Student: The target here is the Holliday junction resolvase RecU from Staphylococcaceae, an enzyme that cuts the crossed DNA junctions formed during recombination. The binder is a nanobody. These are the starting sequences, each numbered sequentially along the chain as shown.
Target: MAVRNVNTSNRGKWLEDAITACNRMYSLKGVAQIDKIATPMKPKSRSGQVIGAKYTEKSTVDFVGTLKGGRSIAFDTKQCKAPRMPLTNIKQHQIDYLTKVHELGGEAFLLILFTTENELYKLDISQLNVLGKELTRQSIPLQWFRDNLEPIRSGNGVIYDYLEGLVD
Starting binder: QVQLQESGGGLVQAGGSLRLSCAASGSIFGFILIGWYRQAPGKEREFVAGINGDGETKYADSVKGRFTISRDNDTVYLQMNSLKPEDTAVYYCAAVERPGGGGGRDELYWGQGTQVTVSS

Co-folded model of the target and the binder:
């Protein structure tokens, strides 16, 4: 009989799982130490009785760490099934956090996987802030990413070499 | 204790095929990702293919279309077709264990490796 362990990866968590594996390889190679920040949970109550739990919002982002040389890094991961990234996928406190990291001289960005097309892009927070001022629409189309960014490829021993150009 | 056991390596002529197996055991919470890496003499270890719990896969560009990764419970297979001399390497199984609860420390484990040699 096939016995499957319980896991949470069946809810479209490929990118988080792949980035976690990349981060372990970067750590082994001495390139970066990057850790995933857990989402806190609080109990749900009704009439003073606990009836379940709900996820709370983080005050930070999904991943934070330190690059070789001591520079900070912070980023979120996003998966998009449609060929556009809705701006509503990014909470203002995440933007504020990433903007502050960038202002302090750190690396701050989003990793965005378009799952149907299987294309991953790094969008720097400074680029997001410019787009947010210029867009009257609620999303950034995939074509913009193709026109303005290079897709992240495998390399240097990792599934997605998203630190290429940031470290030696 | 997590253990990864590779098998299926050997000598094959160019254009031939091999099937590698990785039996993974000893995980309480399961593996979030299992994959294959390879290391040729004088080169760094490189990613070849990976598969997660949902069956989603990723391949290095150099093997796409020739290699297929698949999973049957905690055994992962790498079917290698149309082999080329540049595929000659030690192939390592690697797995990332789920740390329980979605946060905290992730553990990466390696197998002992199995030699694949493709002669011209």
């Amino acid at each position: 009989m096939a016995v499957r362990n319980v896991n949470t990866s069946n809810r479209g968590k490929w990118l988080e799982d792949a980035i976690t594996a990349c981060n372990r390889m970067y750590s082994l190679k001495g390139v970066a130490q990057i850790d995933k920040i857990a989402t806190p949970m609080k109990p749900k109550s009704r009439s003073g009785q606990v009836i379940g739990a709900k996820y709370t919002e983080k005050s930070t982002v999904d991943f934070v760490g330190t690059l070789k040389g001591g520079r900070s890094i912070a980023f979120d991961t996003k998966q998009c099934k449609a060929p556009r990234m809705p701006l509503t996928n990014i909470k203002q406190h995440q933007i504020d956090y990433l903007t502050k990291v960038h202002e302090l001289g750190g690396e701050a960005f989003l990793l965005i996987l378009f799952t149907t097309e299987n294309e991953l892009y790094k969008l720097d927070i400074s680029q997001l802030n410019v787009l947010g001022k210029e867009l009257t629409r609620q999303s950034i189309p995939l074509q913009w990413f193709r026109d303005n960014l290079e897709p992240i490829r495998s390399g240097n021993g990792v599934i997605y070499d998203y630190l290429e150009g940031l470290v030696d | 204790q997590v253990q990864l056991q590779e098998s299926g390596g050997g000598l094959v002529q160019a254009g031939g095929s091999l099937r590698l197996s990785c039996a993974a055991s000893g995980s309480i919470f399961g593996f979030i990702l299992i994959g294959w890496y390879r290391q040729a003499p004088g080169k760094e270890r490189e990613f070849v293919a990976g598969i997660n719990g949902d069956g989603e896969t990723k391949y290095a560009d150099s093997v796409k279309g020739r290699f297929t990764i698949s999973r049957d419970n905690d055994t992962v297979y790498l079917q290698m077709n149309s082999l080329k001399p540049e595929d000659t390497a030690v192939y390592y199984c690697a797995a990332v264990e789920r740390p329980g609860g979605g946060g905290g420390r992730d553990e990466l484990y390696w197998g002992q490796g199995t030699q694949v040699t493709v002669s011209s």
How does the starting design sit?

Tutor: Nothing here has been measured in a lab: the structures are computed, and each effect is called from how well a structure prediction model rates the interface. In the modelled pose, the nanobody lies mainly against target helices. Target W14 is a hub, touched by L33 in CDR1 and by N52, E56 and K58 in CDR2. I32 and L33 rest on target D17, and K58 and framework F47 reach the target loop at I159. In CDR3, D106 sits on target T20 and L108 on target R24. Framework Y37 and W110 cover target M25, and E44 forms a salt bridge with target K29. This design is the first parent.

Student: Take I32F in CDR1, where I32 packs against target D17. If the I32F variant were made, would it lose grip on the target?

Tutor: Yes, its grip is predicted to loosen, so the parent stays. The model finds no trustworthy placement for F32. Perhaps the larger, flat ring fits poorly where isoleucine sat.

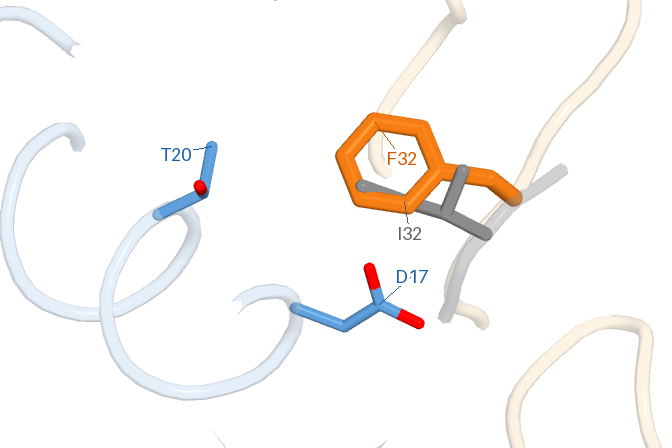
Close-up of I32F, with the old side chain gray, the new one orange and target residues D17 and T20 blue. Only one of the repeated predictions is pictured each time, with dashes for its possible hydrogen bonds; the text follows the consensus of the predictions, so the two can differ.

Student: The next variant pairs G50K in CDR2 with L108V in CDR3. G50 only grazes target W14, while L108 packs on target R24. With G50K and L108V, is binding to the target tightened or loosened?

Tutor: Loosened, and by a lot, in the predictions. The parent is unchanged. Neither new residue gets a reliable position. A long, charged lysine replacing a bare glycine may crowd the interface, but the pair can't show which mutation does the harm.

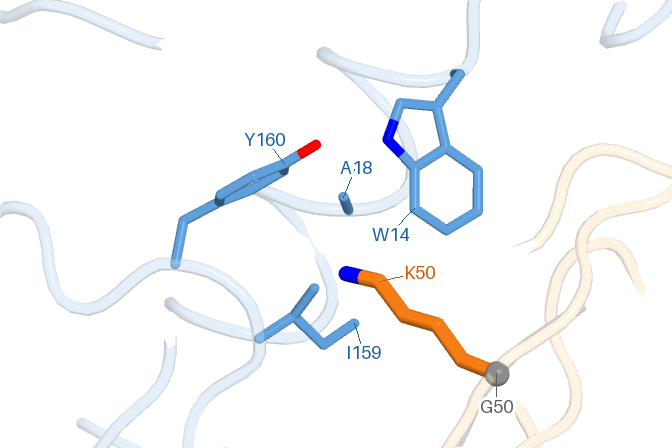
Close-up of G50K, laid onto the earlier design's pose, with target residues W14, A18, I159 and Y160.

Student: Now E56L in CDR2 with R98Y in CDR3. E56 lies on target W14, and R98 lightly brushes target V6 and S9. If you can, please tell me: with this variant, does the binder become less sticky toward the target?

Tutor: No, it is predicted to be about equally sticky, and the parent is kept. L56 still rests on W14, and Y98 makes only a slight contact with target N10. Leucine's apolar side chain probably suits W14 about as well as glutamate did, though two small effects could be cancelling.

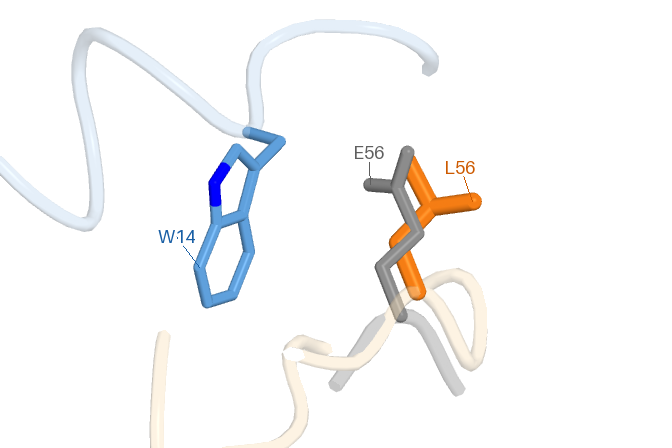
Close-up of E56L beside target W14.

Student: What about G50H alone, at the glycine that grazes target W14? Is G50H an upgrade?

Tutor: No, a downgrade, and a large one by prediction. The parent stands. H50 has no dependable pose. With no second mutation to blame, this suggests that position 50 has little room for a bulky side chain.

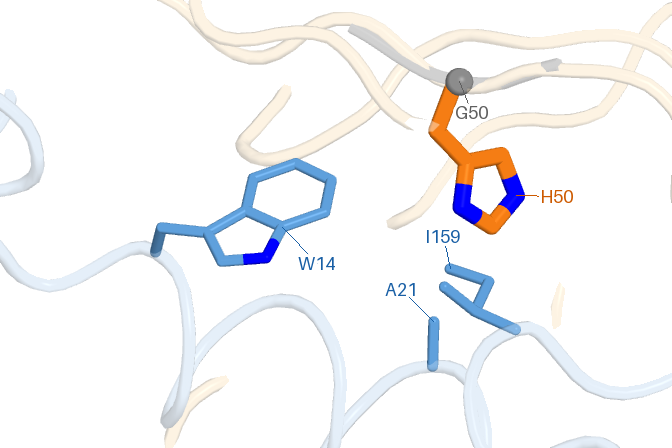
Close-up of G50H, laid onto the earlier design's pose, with target residues W14, A21 and I159.

Student: Then L33R in CDR1. L33 packs on target W14 and D17. Does L33R improve binding to the target?

Tutor: No, it is predicted to make binding far worse, so the parent remains. The model can't place R33 with confidence. Arginine could in principle attract the acidic D17, but a long charged chain is probably a poor substitute for an apolar one beside W14.

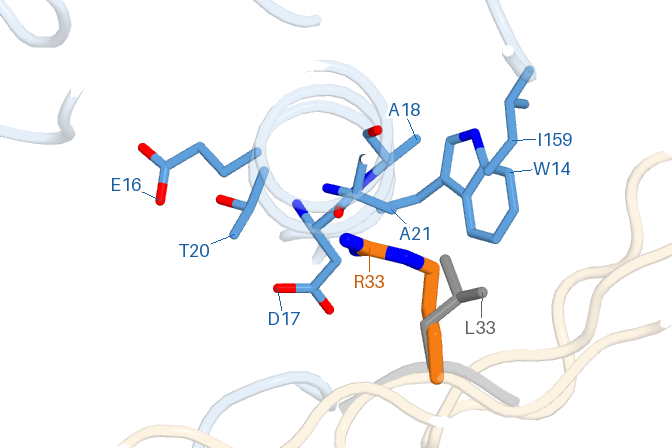
Close-up of L33R, laid onto the earlier design's pose, with target residues including W14, D17, A18 and I159.

Student: Next, N52W in CDR2, where N52 packs on target W14. If we make N52W, do we lose affinity?

Tutor: Yes, predicted affinity falls, and the parent carries on. W52 ends up without a convincing position. The likely trouble is size: a big double ring replaces a compact polar residue.

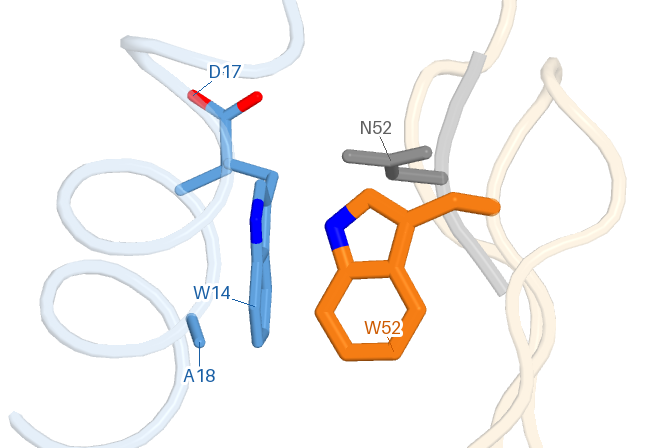
Close-up of N52W, with target residues W14, D17 and A18.

Student: Two CDR3 mutations come together here: V96T and L108I. V96 lightly touches target T20 and A21, and L108 packs on target R24. If this variant were made, would it lose grip on the target?

Tutor: No, its grip is predicted to tighten, and this variant becomes the new parent. T96 keeps the same light touches, while I108 packs on both R24 and target M25. Elsewhere, I32 now also reaches T20, and N52 packs on D17 and hydrogen-bonds to it, but E44 loses its salt bridge with K29. Isoleucine's different branching may suit M25 better, though the credit can't be divided between the two mutations.

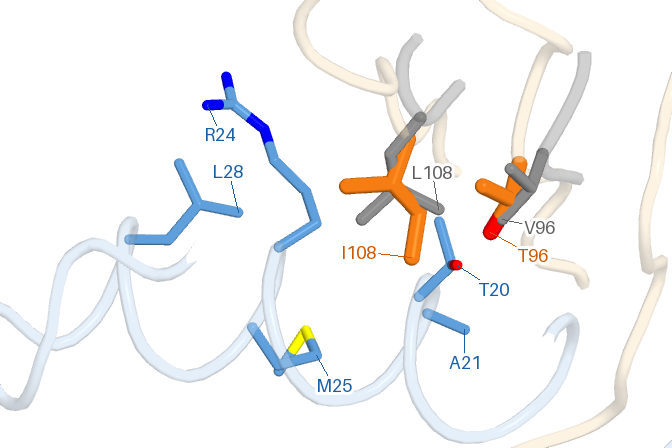
Close-up of L108I and V96T, with target residues T20, A21, R24, M25 and L28.

Student: On that parent, consider E56P. E56 packs on target W14, and its side chain hydrogen-bonds to the backbone of target K13 and W14. With E56P, is binding to the target tightened or loosened?

Tutor: Loosened, by the model's estimate, so the parent holds. P56 still packs on W14 but can't make those side-chain hydrogen bonds, and N52 no longer packs on D17. Proline's rigidity may disturb the loop.

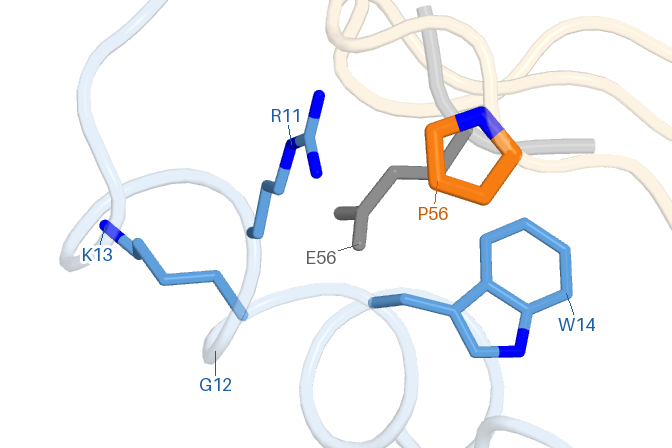
Close-up of E56P, with target residues R11, G12, K13 and W14.

Student: Staying in CDR2, the next variant has G53S and E56Y. G53 has no steady target contact, and E56 has the W14 packing and backbone hydrogen bonds just described. Does the binder become less sticky toward the target?

Tutor: No, it is predicted to become stickier, and it takes over as the parent. S53 lightly touches target K13. Y56 packs on W14, without the old hydrogen bonds. An aromatic ring against tryptophan is a plausible gain, but the two mutations haven't been separated.

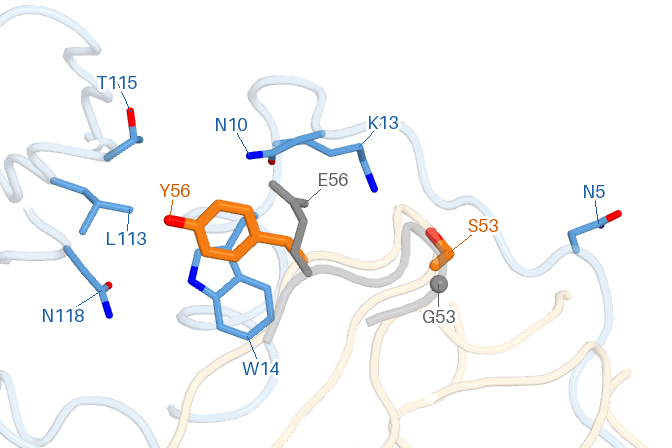
Close-up of E56Y and G53S, with target residues including K13, W14, T115 and N118.

Student: Now Y56Q with K58I. Y56 packs on target W14, and K58 on target W14, I159 and Y160. Is this pair an upgrade?

Tutor: No, a steep downgrade in the predictions, and the parent is retained. Both new residues keep those packing partners, and D54 gains a hydrogen bond to target N10. But L33 loses its packing on target A18, and N52 its hydrogen bond to D17. Losing the aromatic ring at 56 may contribute, but the pair leaves the shares unknown.

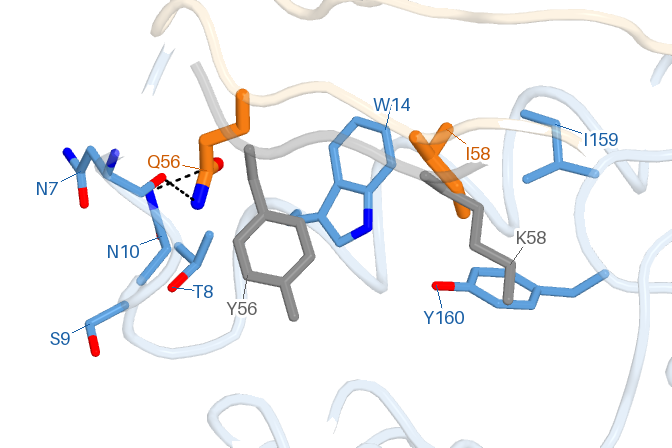
Close-up of K58I and Y56Q, with target residues including N10, W14, I159 and Y160.

Student: Next come G50H and I51F together. Both G50 and I51 only skim target W14. Does this variant improve binding to the target?

Tutor: No, it is predicted to make binding much worse, so the parent is untouched. Neither H50 nor F51 is placed reliably. G50H was also strongly unfavorable alone on an earlier parent, so bulk at 50 is a likely cause; the effect of I51F stays hidden.

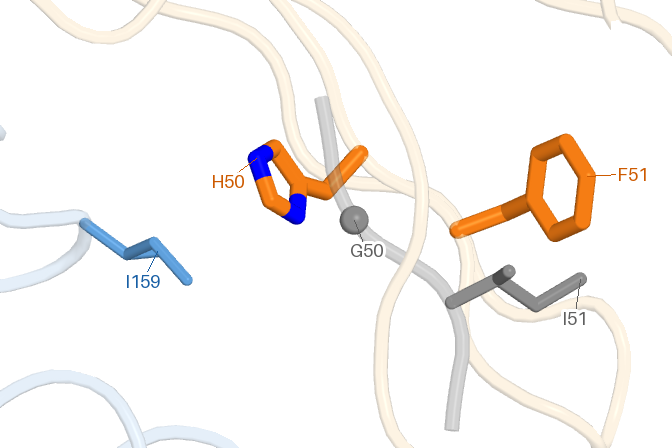
Close-up of G50H and I51F, with target residue I159.

Student: And K58R, at the lysine packing on target W14, I159 and Y160? If we make K58R, do we lose affinity?

Tutor: Yes, predicted affinity falls, and the parent stays in place. R58 keeps W14 and hydrogen-bonds to target N118 and Y160, but no longer packs on I159. The charge is the same and there are new hydrogen bonds, so the contacts don't clearly explain the loss.

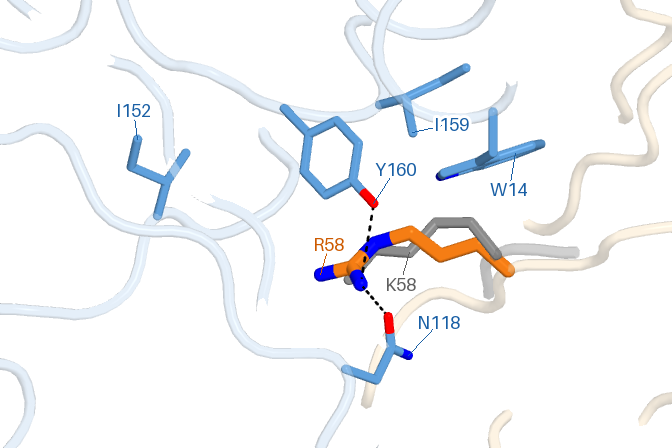
Close-up of K58R, with target residues W14, N118, I152, I159 and Y160.

Student: Consider F31L in CDR1 with S53G in CDR2. F31 has no steady target contact, and S53 lightly touches target K13. If this variant were made, would it lose grip on the target?

Tutor: No, its grip is predicted to stay about the same, and the parent is kept. L31 and G53 make no steady contact. Elsewhere, E44 regains its salt bridge with K29 and P99 packs on T20, while L33 loses A18. Residues that touch so little probably matter little, although opposing effects could be hidden.

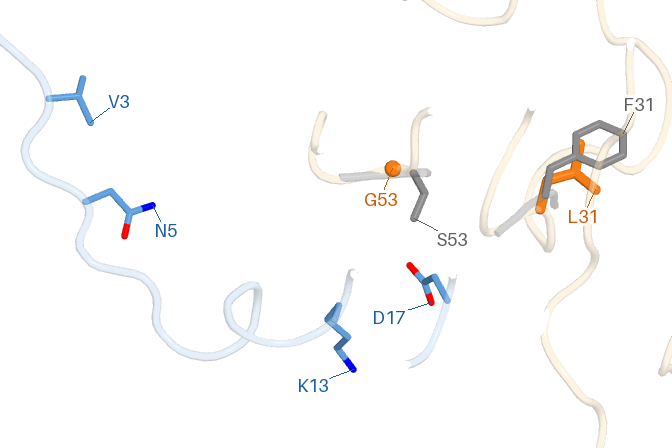
Close-up of S53G and F31L, with target residues V3, N5, K13 and D17.

Student: Here F31L comes with Y56R. F31 still lacks a steady contact, and Y56 packs on target W14. With F31L and Y56R, is binding to the target tightened or loosened?

Tutor: Loosened, and strongly, according to the model; the parent doesn't change. R56 still packs on W14, but the whole pose shifts and L33 loses A18. Swapping an aromatic ring for a charged, flexible chain is a reasonable suspect, though this pair alone can't prove it.

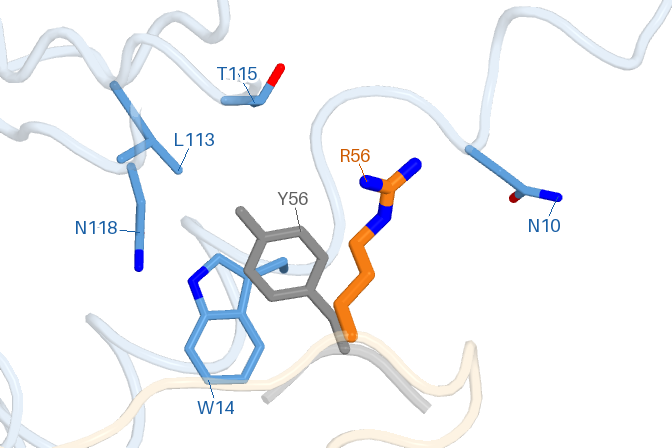
Close-up of Y56R, with target residues N10, W14, L113, T115 and N118.

Student: In CDR3, take D106N with E107L. In this parent, D106 packs on target R24 and forms a salt bridge with it, while E107 barely meets R24. Does the binder become less sticky toward the target?

Tutor: No, about equally sticky, as predicted, so the parent remains. N106 still packs on R24 and hydrogen-bonds to it, and L107 keeps a faint contact. Apparently the negative charges here aren't essential, unless one mutation offsets the other.

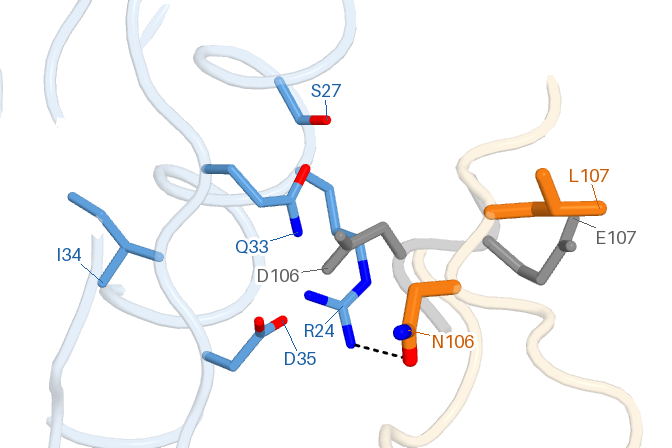
Close-up of D106N and E107L, with target residues R24, S27, Q33, I34 and D35.

Student: What about Y56R by itself, replacing the tyrosine on target W14? Is Y56R an upgrade?

Tutor: No, a downgrade in the predictions, and the parent stays. R56 still packs on W14, so contact alone isn't enough; the lost aromatic character probably matters. This also supports Y56R as one source of the loss seen when it was paired with F31L.

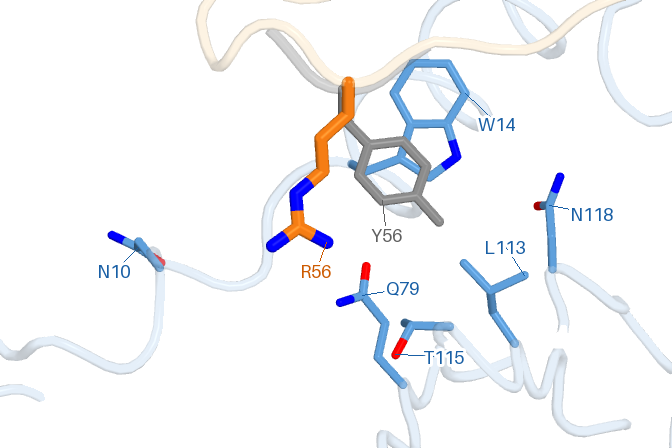
Close-up of Y56R, with target residues including W14, T115 and N118.

Student: Then D106V, which removes the side chain that packs on target R24 and forms a salt bridge with it. Does D106V improve binding to the target?

Tutor: Yes, by prediction, and it becomes the new parent. V106 packs on T20, and its backbone hydrogen-bonds to R24. The pose shifts, and K58 gives up its packing on I159. A small apolar side chain against T20 may be worth more here than the salt bridge.

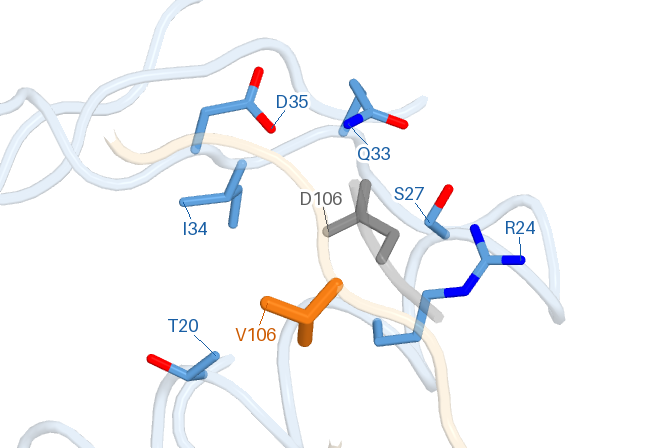
Close-up of D106V, with target residues including T20, R24 and D35.

Student: So which design is the best overall?

Tutor: The D106V variant, which carries G53S, E56Y, V96T, D106V and L108I relative to the start. It is predicted to be far better than the starting design, with a confident modelled interface.
Final binder: QVQLQESGGGLVQAGGSLRLSCAASGSIFGFILIGWYRQAPGKEREFVAGINSDGYTKYADSVKGRFTISRDNDTVYLQMNSLKPEDTAVYYCAATERPGGGGGRVEIYWGQGTQVTVSS

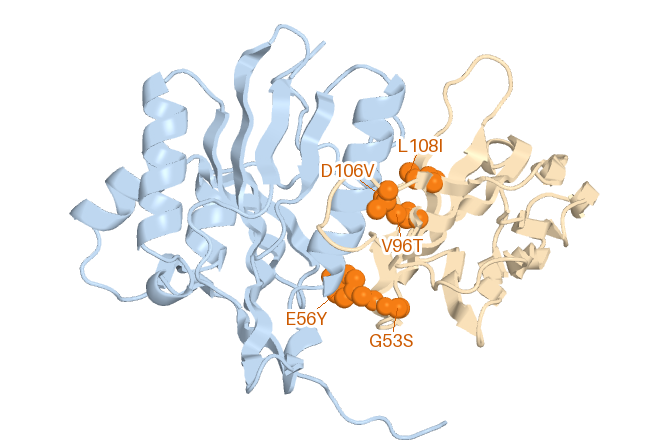
The whole final complex, with the target pale blue, the binder pale orange and the side chains that differ from the start shown as orange spheres.

Student: What does this target want from a binder, then?

Tutor: The predictions favor a close, mostly apolar fit around target W14, with a few well-placed polar contacts. In CDR1, keep I32 and L33 apolar: a bulkier ring at 32 and a charge at 33 both look harmful. In CDR2, leave G50 bare, since every variant with a larger side chain there fares far worse. Keep N52 compact and polar; it packs on W14 and hydrogen-bonds to D17.

Position 56 favors tyrosine, which in the final model packs on W14 and T115 and hydrogen-bonds to N118. Arginine and proline there look worse, and glutamine does too, though only alongside K58I. Keep K58: arginine is predicted to be worse, and isoleucine was tried only with Y56Q.

In CDR3, the predictions favor small or branched apolar side chains: V106 against T20, and I108 against R24 and M25, although I108 arrived together with V96T. Salt bridges look secondary. E44 lost its bridge to K29 in a variant that still improved, and D106 gave way to valine. Finally, be wary of adding positive charge near K13 and R24, because R98 and R105 already sit close to them.